Mutations in an antibody Fv against a DUF7660 domain-containing protein

The target is a DUF7660 domain-containing protein, or possibly one domain of it: MNSLNDTTWVRTRADLVAYVQQLSQEALNPANGWENRSLDRYLEALGAWTDDMDGWFLNRGERAPEQPDWSLIADMLRAACFYE

The starting Fv, numbered sequentially along each chain: VH: EVQLVESGGGLVQPGGSLRLSCAASGFTFSFYRMNWVRQAPGKGLEWVGEIKTKSYGYTTHYAESVKGRFTISRDDSKNSLYLQMNSLKTEDTAVYYCARLLISSGPNFRLSRSFDPWGQGTTVTVSS VL: DIVMTQTPLSLSVTPGQPASISCKSSQSFNSPSSLSQINWVLQKPGQSPQRLIYELSKRASGVPDRFSGSGSGTDFTLKISRVEAEDVGVYYCMQTLSGYTFGQGTKLEIK

Computed backbone of the complex, before any changes:
Amino acid sequence: MNSLNDTTWVRTRADLVAYVQQLSQEALNPANGWENRSLDRYLEALGAWTDDMDGWFLNRGERAPEQPDWSLIADMLRAACFYE
Amino acid sequence: EVQLVESGGGLVQPGGSLRLSCAASGFTFSFYRMNWVRQAPGKGLEWVGEIKTKSYGYTTHYAESVKGRFTISRDDSKNSLYLQMNSLKTEDTAVYYCARLLISSGPNFRLSRSFDPWGQGTTVTVSS
Amino acid sequence: DIVMTQTPLSLSVTPGQPASISCKSSQSFNSPSSLSQINWVLQKPGQSPQRLIYELSKRASGVPDRFSGSGSGTDFTLKISRVEAEDVGVYYCMQTLSGYTFGQGTKLEIK
């Protein structure tokens, strides 16, 4: 299985489905280290990270895309596990 | 060197209007969200508002104390940030600073905000 | 809004001695992500504010290692291990988790 912190392999719709299935399995593990374990906290974090994500890209020498690709969606979903 | 320079401050009567400018240099202005922060005489710092980048549609947010009276805008082609202040009150008397928002990344997708740099400030005095 | 409350509001220190400034928040910061939104800003006499500490404990460029930031929950501390004459000014804590709010400031003076 690919590392959940490495989203660069997520390039197609099928890749995103596989990625989310891995996240779903990690969510069942009580030792997973997630900060956001309730639906309301997870969704709040998803919105907040997406709002701040231009810093994520800028720190990598990039611009935030105007339209998400599959890899960006995976980034958002992974960040929501931890971001506040 | 990264620099912000405010201008346009002055003396104005209550109910009046004033427009402040902030000239940016030494960085790609269009990539960064920008903020206004003010400091009343002998008092602490108070955030006034922010403007985001073009990819956000230049959306703005304001402190409740200035909402409806102040408007932030920017011109990326001129590397300039603006604060239009209307219906001024004596309580708006302050030094006004512009500040660049930095968003730093860390492990586990962490993003953190800070202001760097700050400009030198421009003084607005609202008095009869 | 998250209220940030600093103590003391004024501090007079003999050169070479340590100094400690407390900042308390009205809302708890319990995760590494939320703690990353704690900043300290310094305003030296006659100057504009400047970034001092960001991400709770990271020193801005040019800030000497005698400055350190720490904290969790509602309690945050800026420490200066050995105060020097150039450290005079007003120190503000600042949160960026929900909006942007500053403490009242702590004026540091040399005895």
């Amino acid at each position: 299985m690919n590392s959940l912190n490495d989203t660069t392999w997520v390039r197609t719709r099928a890749d995103l489905v596989a990625y989310v299935q891995q996240l779903s399995q990690e969510a069942l593990n009580p030792a997973n280290g997630w900060e956001n374990r309730s639906l309301d906290r997870y969704l709040e974090a998803l919105g907040a990270w997406t709002d701040d994500m231009d810093g994520w890209f800028l720190n990598r020498g990039e611009r935030a895309p105007e339209q998400p690709d599959w890899s960006l969606i995976a980034d958002m979903l992974r960040a929501a596990c931890f971001y506040e | 060197e990264v620099q912000l320079v405010e201008s346009g401050g002055g003396l104005v009567q209550p109910g009046g209007s004033l427009r402040l400018s902030c000239a940016a240099s030494g960085f790609t202005f269009s990539f960064y969200r920008m903020n206004w922060v003010r400091q009343a005489p002998g008092k602490g710092l108070e955030w006034v508002g922010e403007i985001k980048t073009k990819s956000y549609g230049y959306t703005t947010h304001y402190a409740e104390s200035v909402k409806g009276r102040f408007t932030i805008s920017r011109d990326d082609s001129k590397n300039s940030l603006y604060l239009q202040m209307n219906s001024l009150k004596t309580e708006d008397t302050a030094v006004y600073y512009c500040a660049r928002l930095l968003i730093s990344s860390g492990p586990n997708f962490r993003l953190s905000r800070s202001f760097d740099p700050w400009g030198q400030g421009t003084t607005v005095t609202v008095s009869s | 809004d998250i209220v940030m409350t600093q103590t003391p509001l004024s501090l007079s220190v003999t050169p070479g001695q340590p100094a400690s400034i407390s900042c308390k928040s009205s809302q708890s910061f319990n995760s590494p992500s939320s703690l990353s939104q704690i900043n300290w800003v310094l305003q030296k006499p006659g100057q504009s504010p400047q970034r001092l500490i960001y991400e709770l404990s990271k020193r801005a460029s040019g800030v000497p290692d005698r400055f350190s930031g720490s904290g969790s929950g509602t309690d945050f501390t800026l420490k200066i291990s050995r105060v020097e004459a150039e450290d005079v000014g007003v120190y503000y804590c600042m949160q960026t988790l929900s909006g942007y709010t500053f403490g009242q400031g702590t004026k540091l003076e040399i005895k």

All structures and binding outcomes here are computed, and none has been measured.

Step 1. We begin with VH Y56N/R110V. VH Tyr56, in CDR-H2, lies against target Asp51 and Asp54, hydrogen bonding to Asp54 and the Asp51 backbone, while VH Arg110, in CDR-H3, grazes target Tyr83. Bearing these mutations, the Fv is predicted to bind more strongly, and it becomes the parent sequence. VH Asn56 gives up target Asp54 but bonds to both backbone and side chain of Asp51, and VH Val110 makes no lasting contact. A short amide plausibly suits this acidic patch, though either mutation could be responsible.

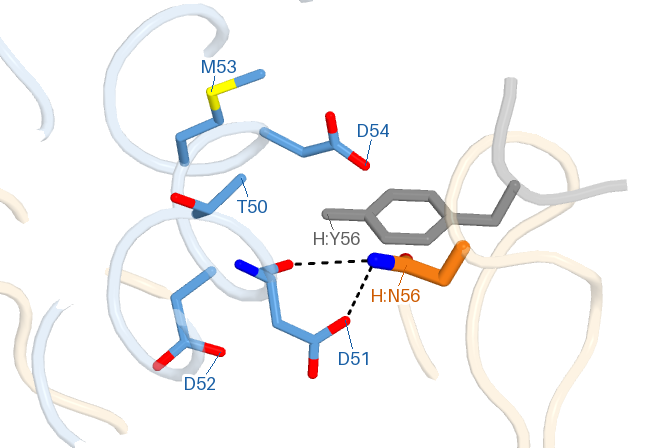
VH Y56N beside target Asp51 and Asp54, with the old side chain gray, the new one orange and target residues blue. Only one of the repeated predictions is pictured each time, with dashes for its possible hydrogen bonds; only those that persist from model to model count as bonds in the text.

Step 2. VH S105G/VL S31Y replaces a CDR-H3 serine that hydrogen bonds to target Asn59 and a CDR-L1 serine that touches target Glu35 and bonds to Glu84. Upon mutation, the complex is predicted to form far less readily. No reliable binding geometry emerges, so the loss of the serine hydrogen bonds is only a possible cause.

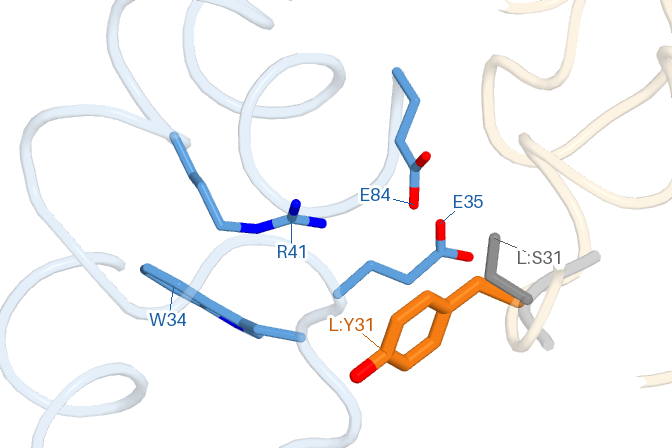
VL S31Y with target Trp34, Glu35, Arg41 and Glu84.

Step 3. VH S105Q/L111W changes the serine at target Asn59 and a CDR-H3 leucine nestled among target Trp49, Asp52, Trp56 and Tyr83. This variant's computed binding is far weaker than that of the parent sequence. Its contacts are uncertain. Tryptophan may be too bulky for the leucine's niche, but the glutamine could also contribute.

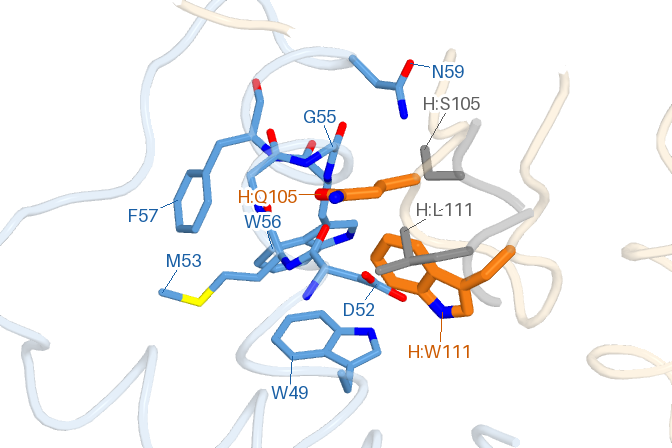
VH S105Q/L111W overlaid on the parent pose, near target Trp49, Asp52, Trp56 and Asn59.

Step 4. VH L111E alters only that leucine, with its largely aromatic surroundings. In terms of predicted binding, it makes the Fv far inferior to the parent sequence. The Fv cannot be placed with confidence, probably because a carboxylate is costly to bury among aromatic rings and beside target Asp52.

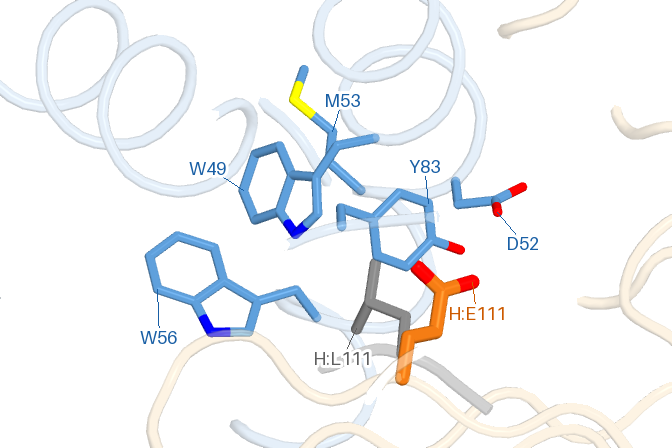
VH L111E overlaid on the parent pose, among target Trp49, Asp52, Trp56 and Tyr83.

Step 5. VH S104V replaces a CDR-H3 serine that only brushes target Asn59. If it is introduced, predicted binding stays about the same, and the parent sequence is kept. Valine is just as peripheral, which may explain the tolerance, although the backbone hydrogen bond to target Asn59 shifts from VH Ile103 to VH Ser105.

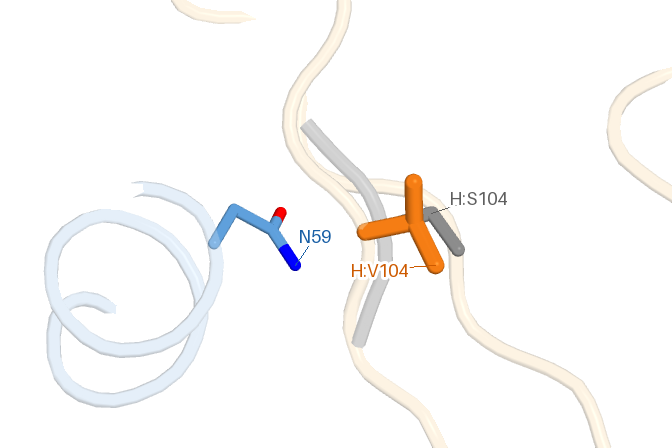
VH S104V beside target Asn59.

Step 6. VH S104T/VL S33V changes the same peripheral serine and a CDR-L1 serine that rests on target Tyr83 and bonds to the Glu84 backbone. With this pair, the Fv is expected to bind much less strongly, and it finds no convincing orientation. Since VH position 104 tolerates valine, suspicion falls on the lost VL hydroxyl, though that mutation is not tested alone.

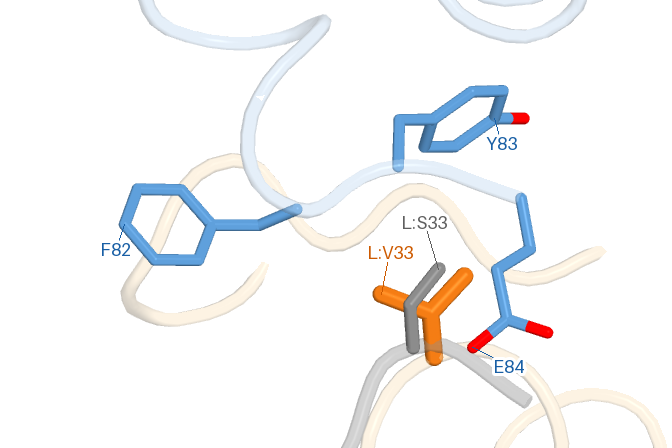
VL S33V with target Phe82, Tyr83 and Glu84.

Step 7. VH S105R/R113E alters the serine at target Asn59 and a CDR-H3 arginine that forms a salt bridge with target Asp52 and a hydrogen bond with Tyr83. The modelled complex then forms far less readily. Its geometry is unresolved, but glutamate would presumably repel target Asp52, and the incoming arginine may crowd Asn59.

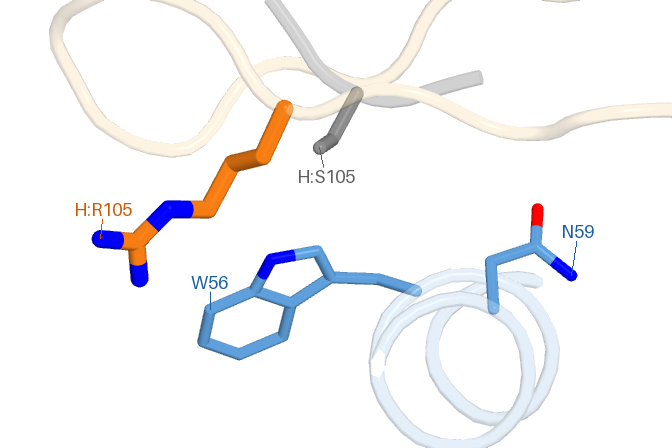
VH S105R near target Trp56 and Asn59.

Step 8. VL S31G/S34F removes the serine contacting target Glu35 and Glu84, along with a CDR-L1 neighbour that scarcely reaches Glu84. Here predicted binding is far weaker than that of the parent sequence. There are no trustworthy contacts to inspect, though a lost hydroxyl and a large nonpolar ring could each suit this acidic loop surface poorly.

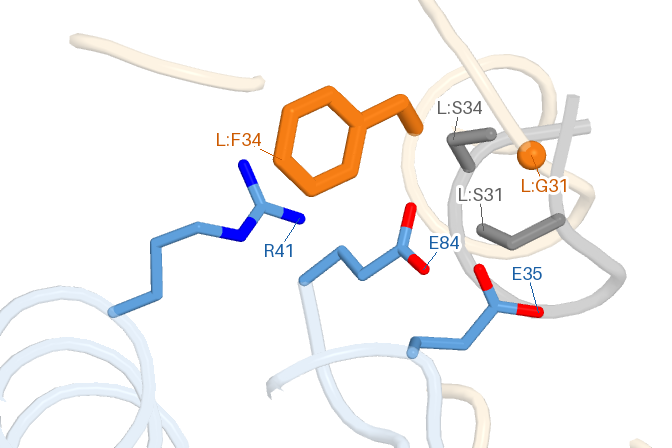
VL S31G/S34F with target Glu35, Arg41 and Glu84.

Step 9. VH F31L/VL P32S changes a CDR-H1 phenylalanine lying on target Leu58 and Arg63, and a CDR-L1 proline that skims target Glu35. For computed binding, this leaves the Fv on par with the parent sequence, which is retained. VH Leu31 keeps the same partners and VL Ser32 has no persistent contact, so neither ring appears essential.

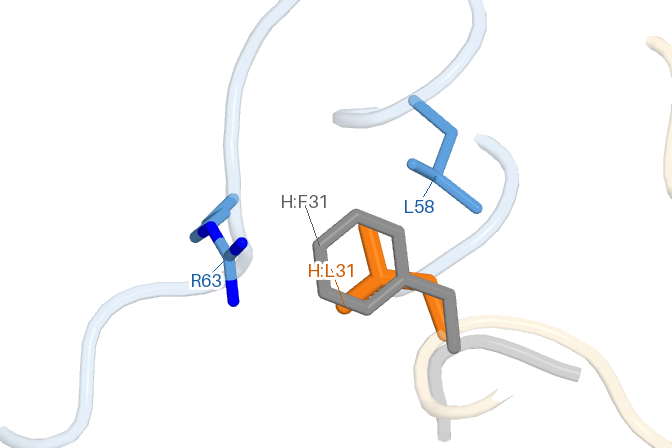
VH F31L against target Leu58 and Arg63.

Step 10. VH S105L/F109G replaces the serine at target Asn59 and a CDR-H3 phenylalanine lodged among target Trp49, Trp56, Asp75, Arg78 and Ala79. If both are introduced, the prediction is severe impairment. No dependable complex results. Glycine would leave that pocket empty, a likely cost that cannot be separated from the leucine's effect.

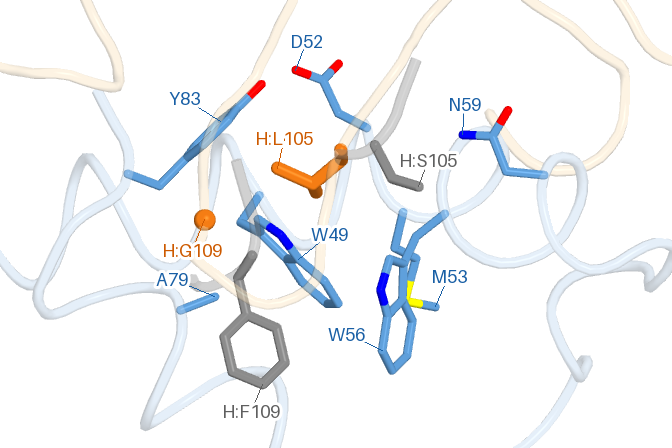
VH S105L/F109G overlaid on the parent pose, near target Trp49, Trp56, Asn59 and Ala79.

Step 11. VH F31Q/VL S31Y exchanges the phenylalanine on target Leu58 and Arg63 and the serine at target Glu35 and Glu84. Carrying both, the Fv is predicted to bind less strongly. VH Gln31 retains the old neighbours, while VL Tyr31 touches target Glu35 but loses the Glu84 hydrogen bond. That loss may matter, even though VL Ser33 gains bonds to target Glu35 and the Phe82 backbone.

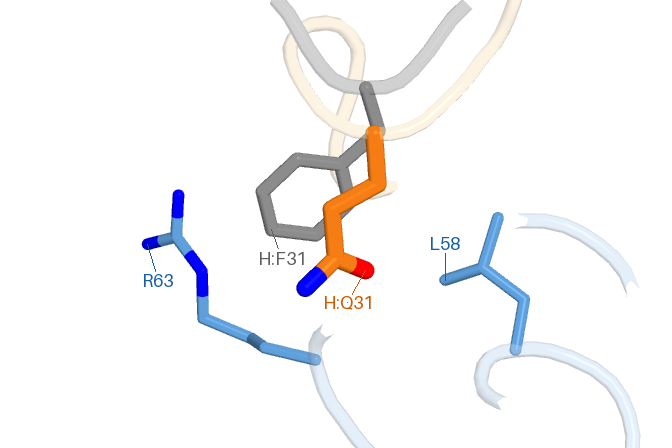
VH F31Q with target Leu58 and Arg63.

Step 12. VH F31K/R113T changes the same phenylalanine and the arginine paired with target Asp52. Upon these mutations, the complex is expected to form far less readily. Its arrangement is uncertain, but threonine cannot preserve the salt bridge, and lysine would bring positive charge near target Arg63. Either could hurt.

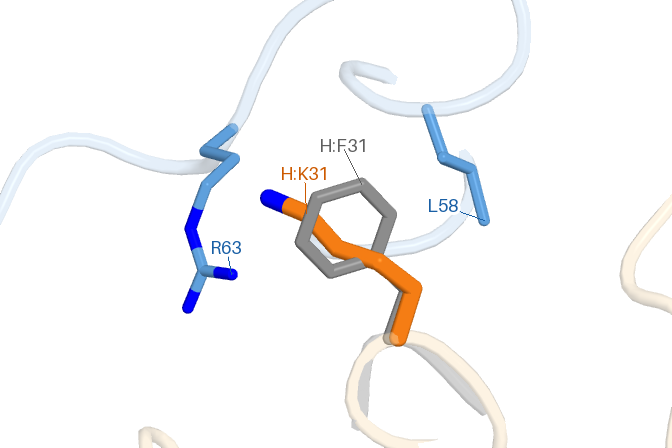
VH F31K overlaid on the parent pose, beside target Leu58 and Arg63.

Step 13. VH F31D/R113K again replaces the phenylalanine on target Leu58 and Arg63 and the arginine bonded to target Asp52 and Tyr83. This variant's predicted binding is stronger, and it becomes the parent sequence. VH Asp31 still touches target Leu58 and VH Lys113 keeps the salt bridge, but the arginine's bond to target Tyr83 goes, as does that from VH Ser105 to target Asn59. VH Ser105 now touches target Trp56. These contacts hardly explain the gain, although negative charge near target Arg63 may help.

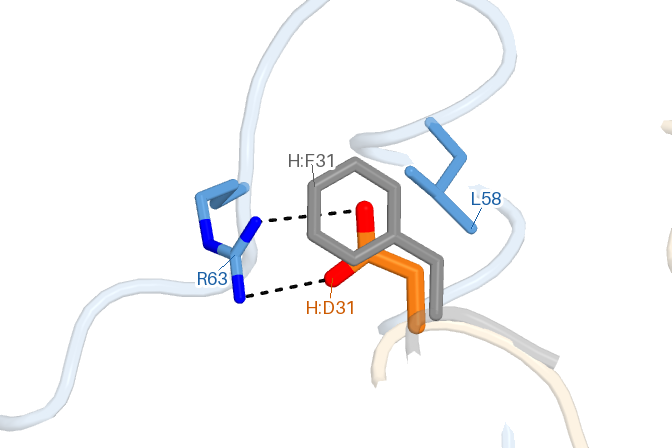
VH F31D near target Leu58 and Arg63.

Step 14. VH T28F enlarges a CDR-H1 threonine that has no stable contact with the target. In modelled binding, the Fv is on par with the parent sequence, and the mutation is set aside. Phenylalanine finds no partner either, suggesting that this position lies outside the interface.

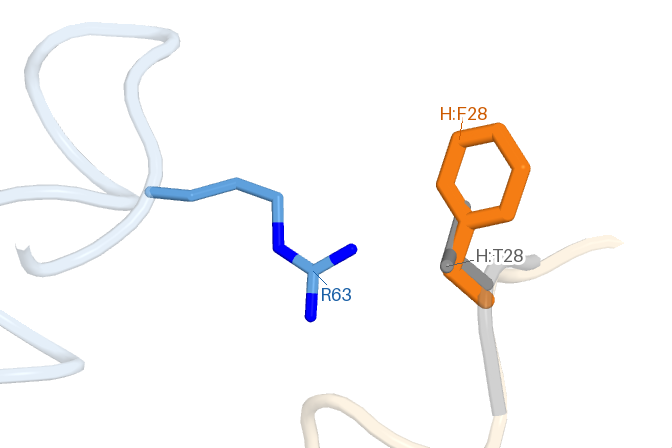
VH T28F with target Arg63.

Step 15. VH F109Y adds a hydroxyl to the ring held among target Asn5, Trp49, Trp56, Asp75, Arg78 and Ala79. If it is introduced, the predicted verdict is improvement, and it joins the parent sequence. Tyrosine preserves the packing and the backbone bond to target Trp49, and adds hydrogen bonds to target Asp75 and the Asn5 backbone. The hydroxyl probably satisfies polar groups at the pocket's edge.

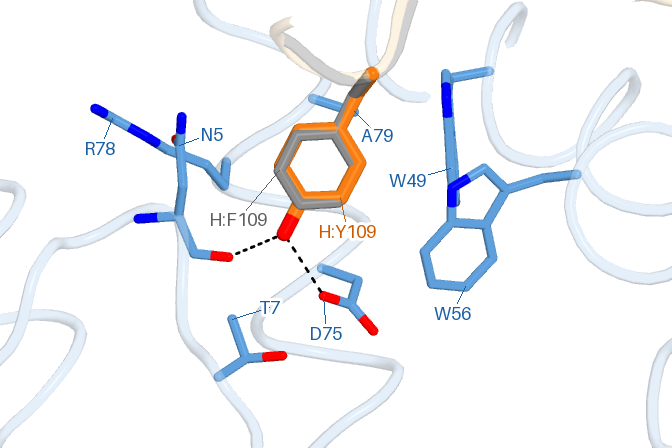
VH F109Y among target Asn5, Trp49, Trp56, Asp75, Arg78 and Ala79.

Step 16. VH N108T replaces a CDR-H3 asparagine that hydrogen bonds to target Asn5 and leans on Phe82. Bearing threonine, the Fv is predicted to bind less strongly, so asparagine stays. VH Thr108 loses those contacts and merely grazes target Trp56, presumably because its shorter, branched side chain lacks the amide's reach.

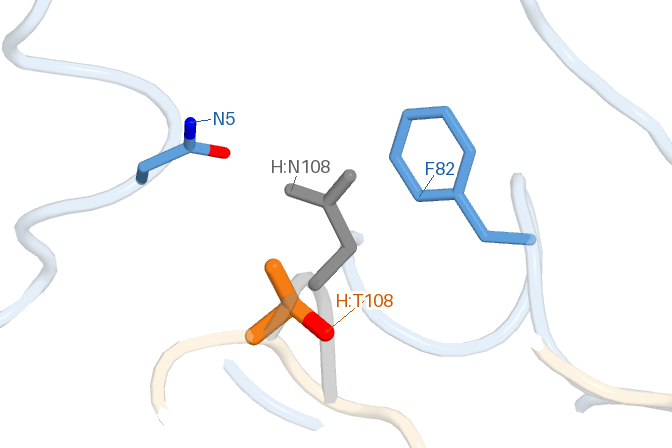
VH N108T with target Asn5 and Phe82.

The best variant in the series carries VH F31D/Y56N/F109Y/R110V/R113K and is predicted to bind far better than the starting Fv, with a confidently modelled interface: VH: EVQLVESGGGLVQPGGSLRLSCAASGFTFSDYRMNWVRQAPGKGLEWVGEIKTKSNGYTTHYAESVKGRFTISRDDSKNSLYLQMNSLKTEDTAVYYCARLLISSGPNYVLSKSFDPWGQGTTVTVSS VL: DIVMTQTPLSLSVTPGQPASISCKSSQSFNSPSSLSQINWVLQKPGQSPQRLIYELSKRASGVPDRFSGSGSGTDFTLKISRVEAEDVGVYYCMQTLSGYTFGQGTKLEIK

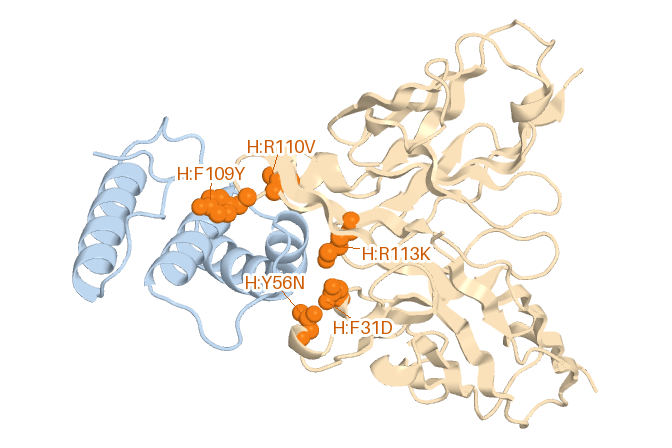
The whole final complex, with the target pale blue, the Fv pale orange and side chains that differ from the start as orange spheres.

The predictions favor a CDR-H3 that fills the aromatic surface around target Trp49 and Trp56. VH Tyr109 supplies a ring with a hydrogen-bonding tip, VH Leu111 a medium-sized hydrophobe, and VH Asn108 an amide that reaches target Asn5. Single mutations support each of these choices.

Around this core, they favor complementary charges and small polar groups, though the evidence comes from contacts and paired mutations. VH Arg33, Lys52, Asn56 and Lys113 meet the acidic patch of target Asp51, Asp52 and Asp54. VH Asp31 forms a salt bridge with target Arg63 in the final model, and VL Ser31 and Ser33 hydrogen bond to target Glu84.

The predictions argue against an acid at VH 111 and, less directly, against great bulk there, removing the VH 109 ring, losing the positive charge at VH 113, or replacing those VL serines. Every variant altering VH Ser105 also fares poorly, but always alongside another mutation, so its own requirement remains open.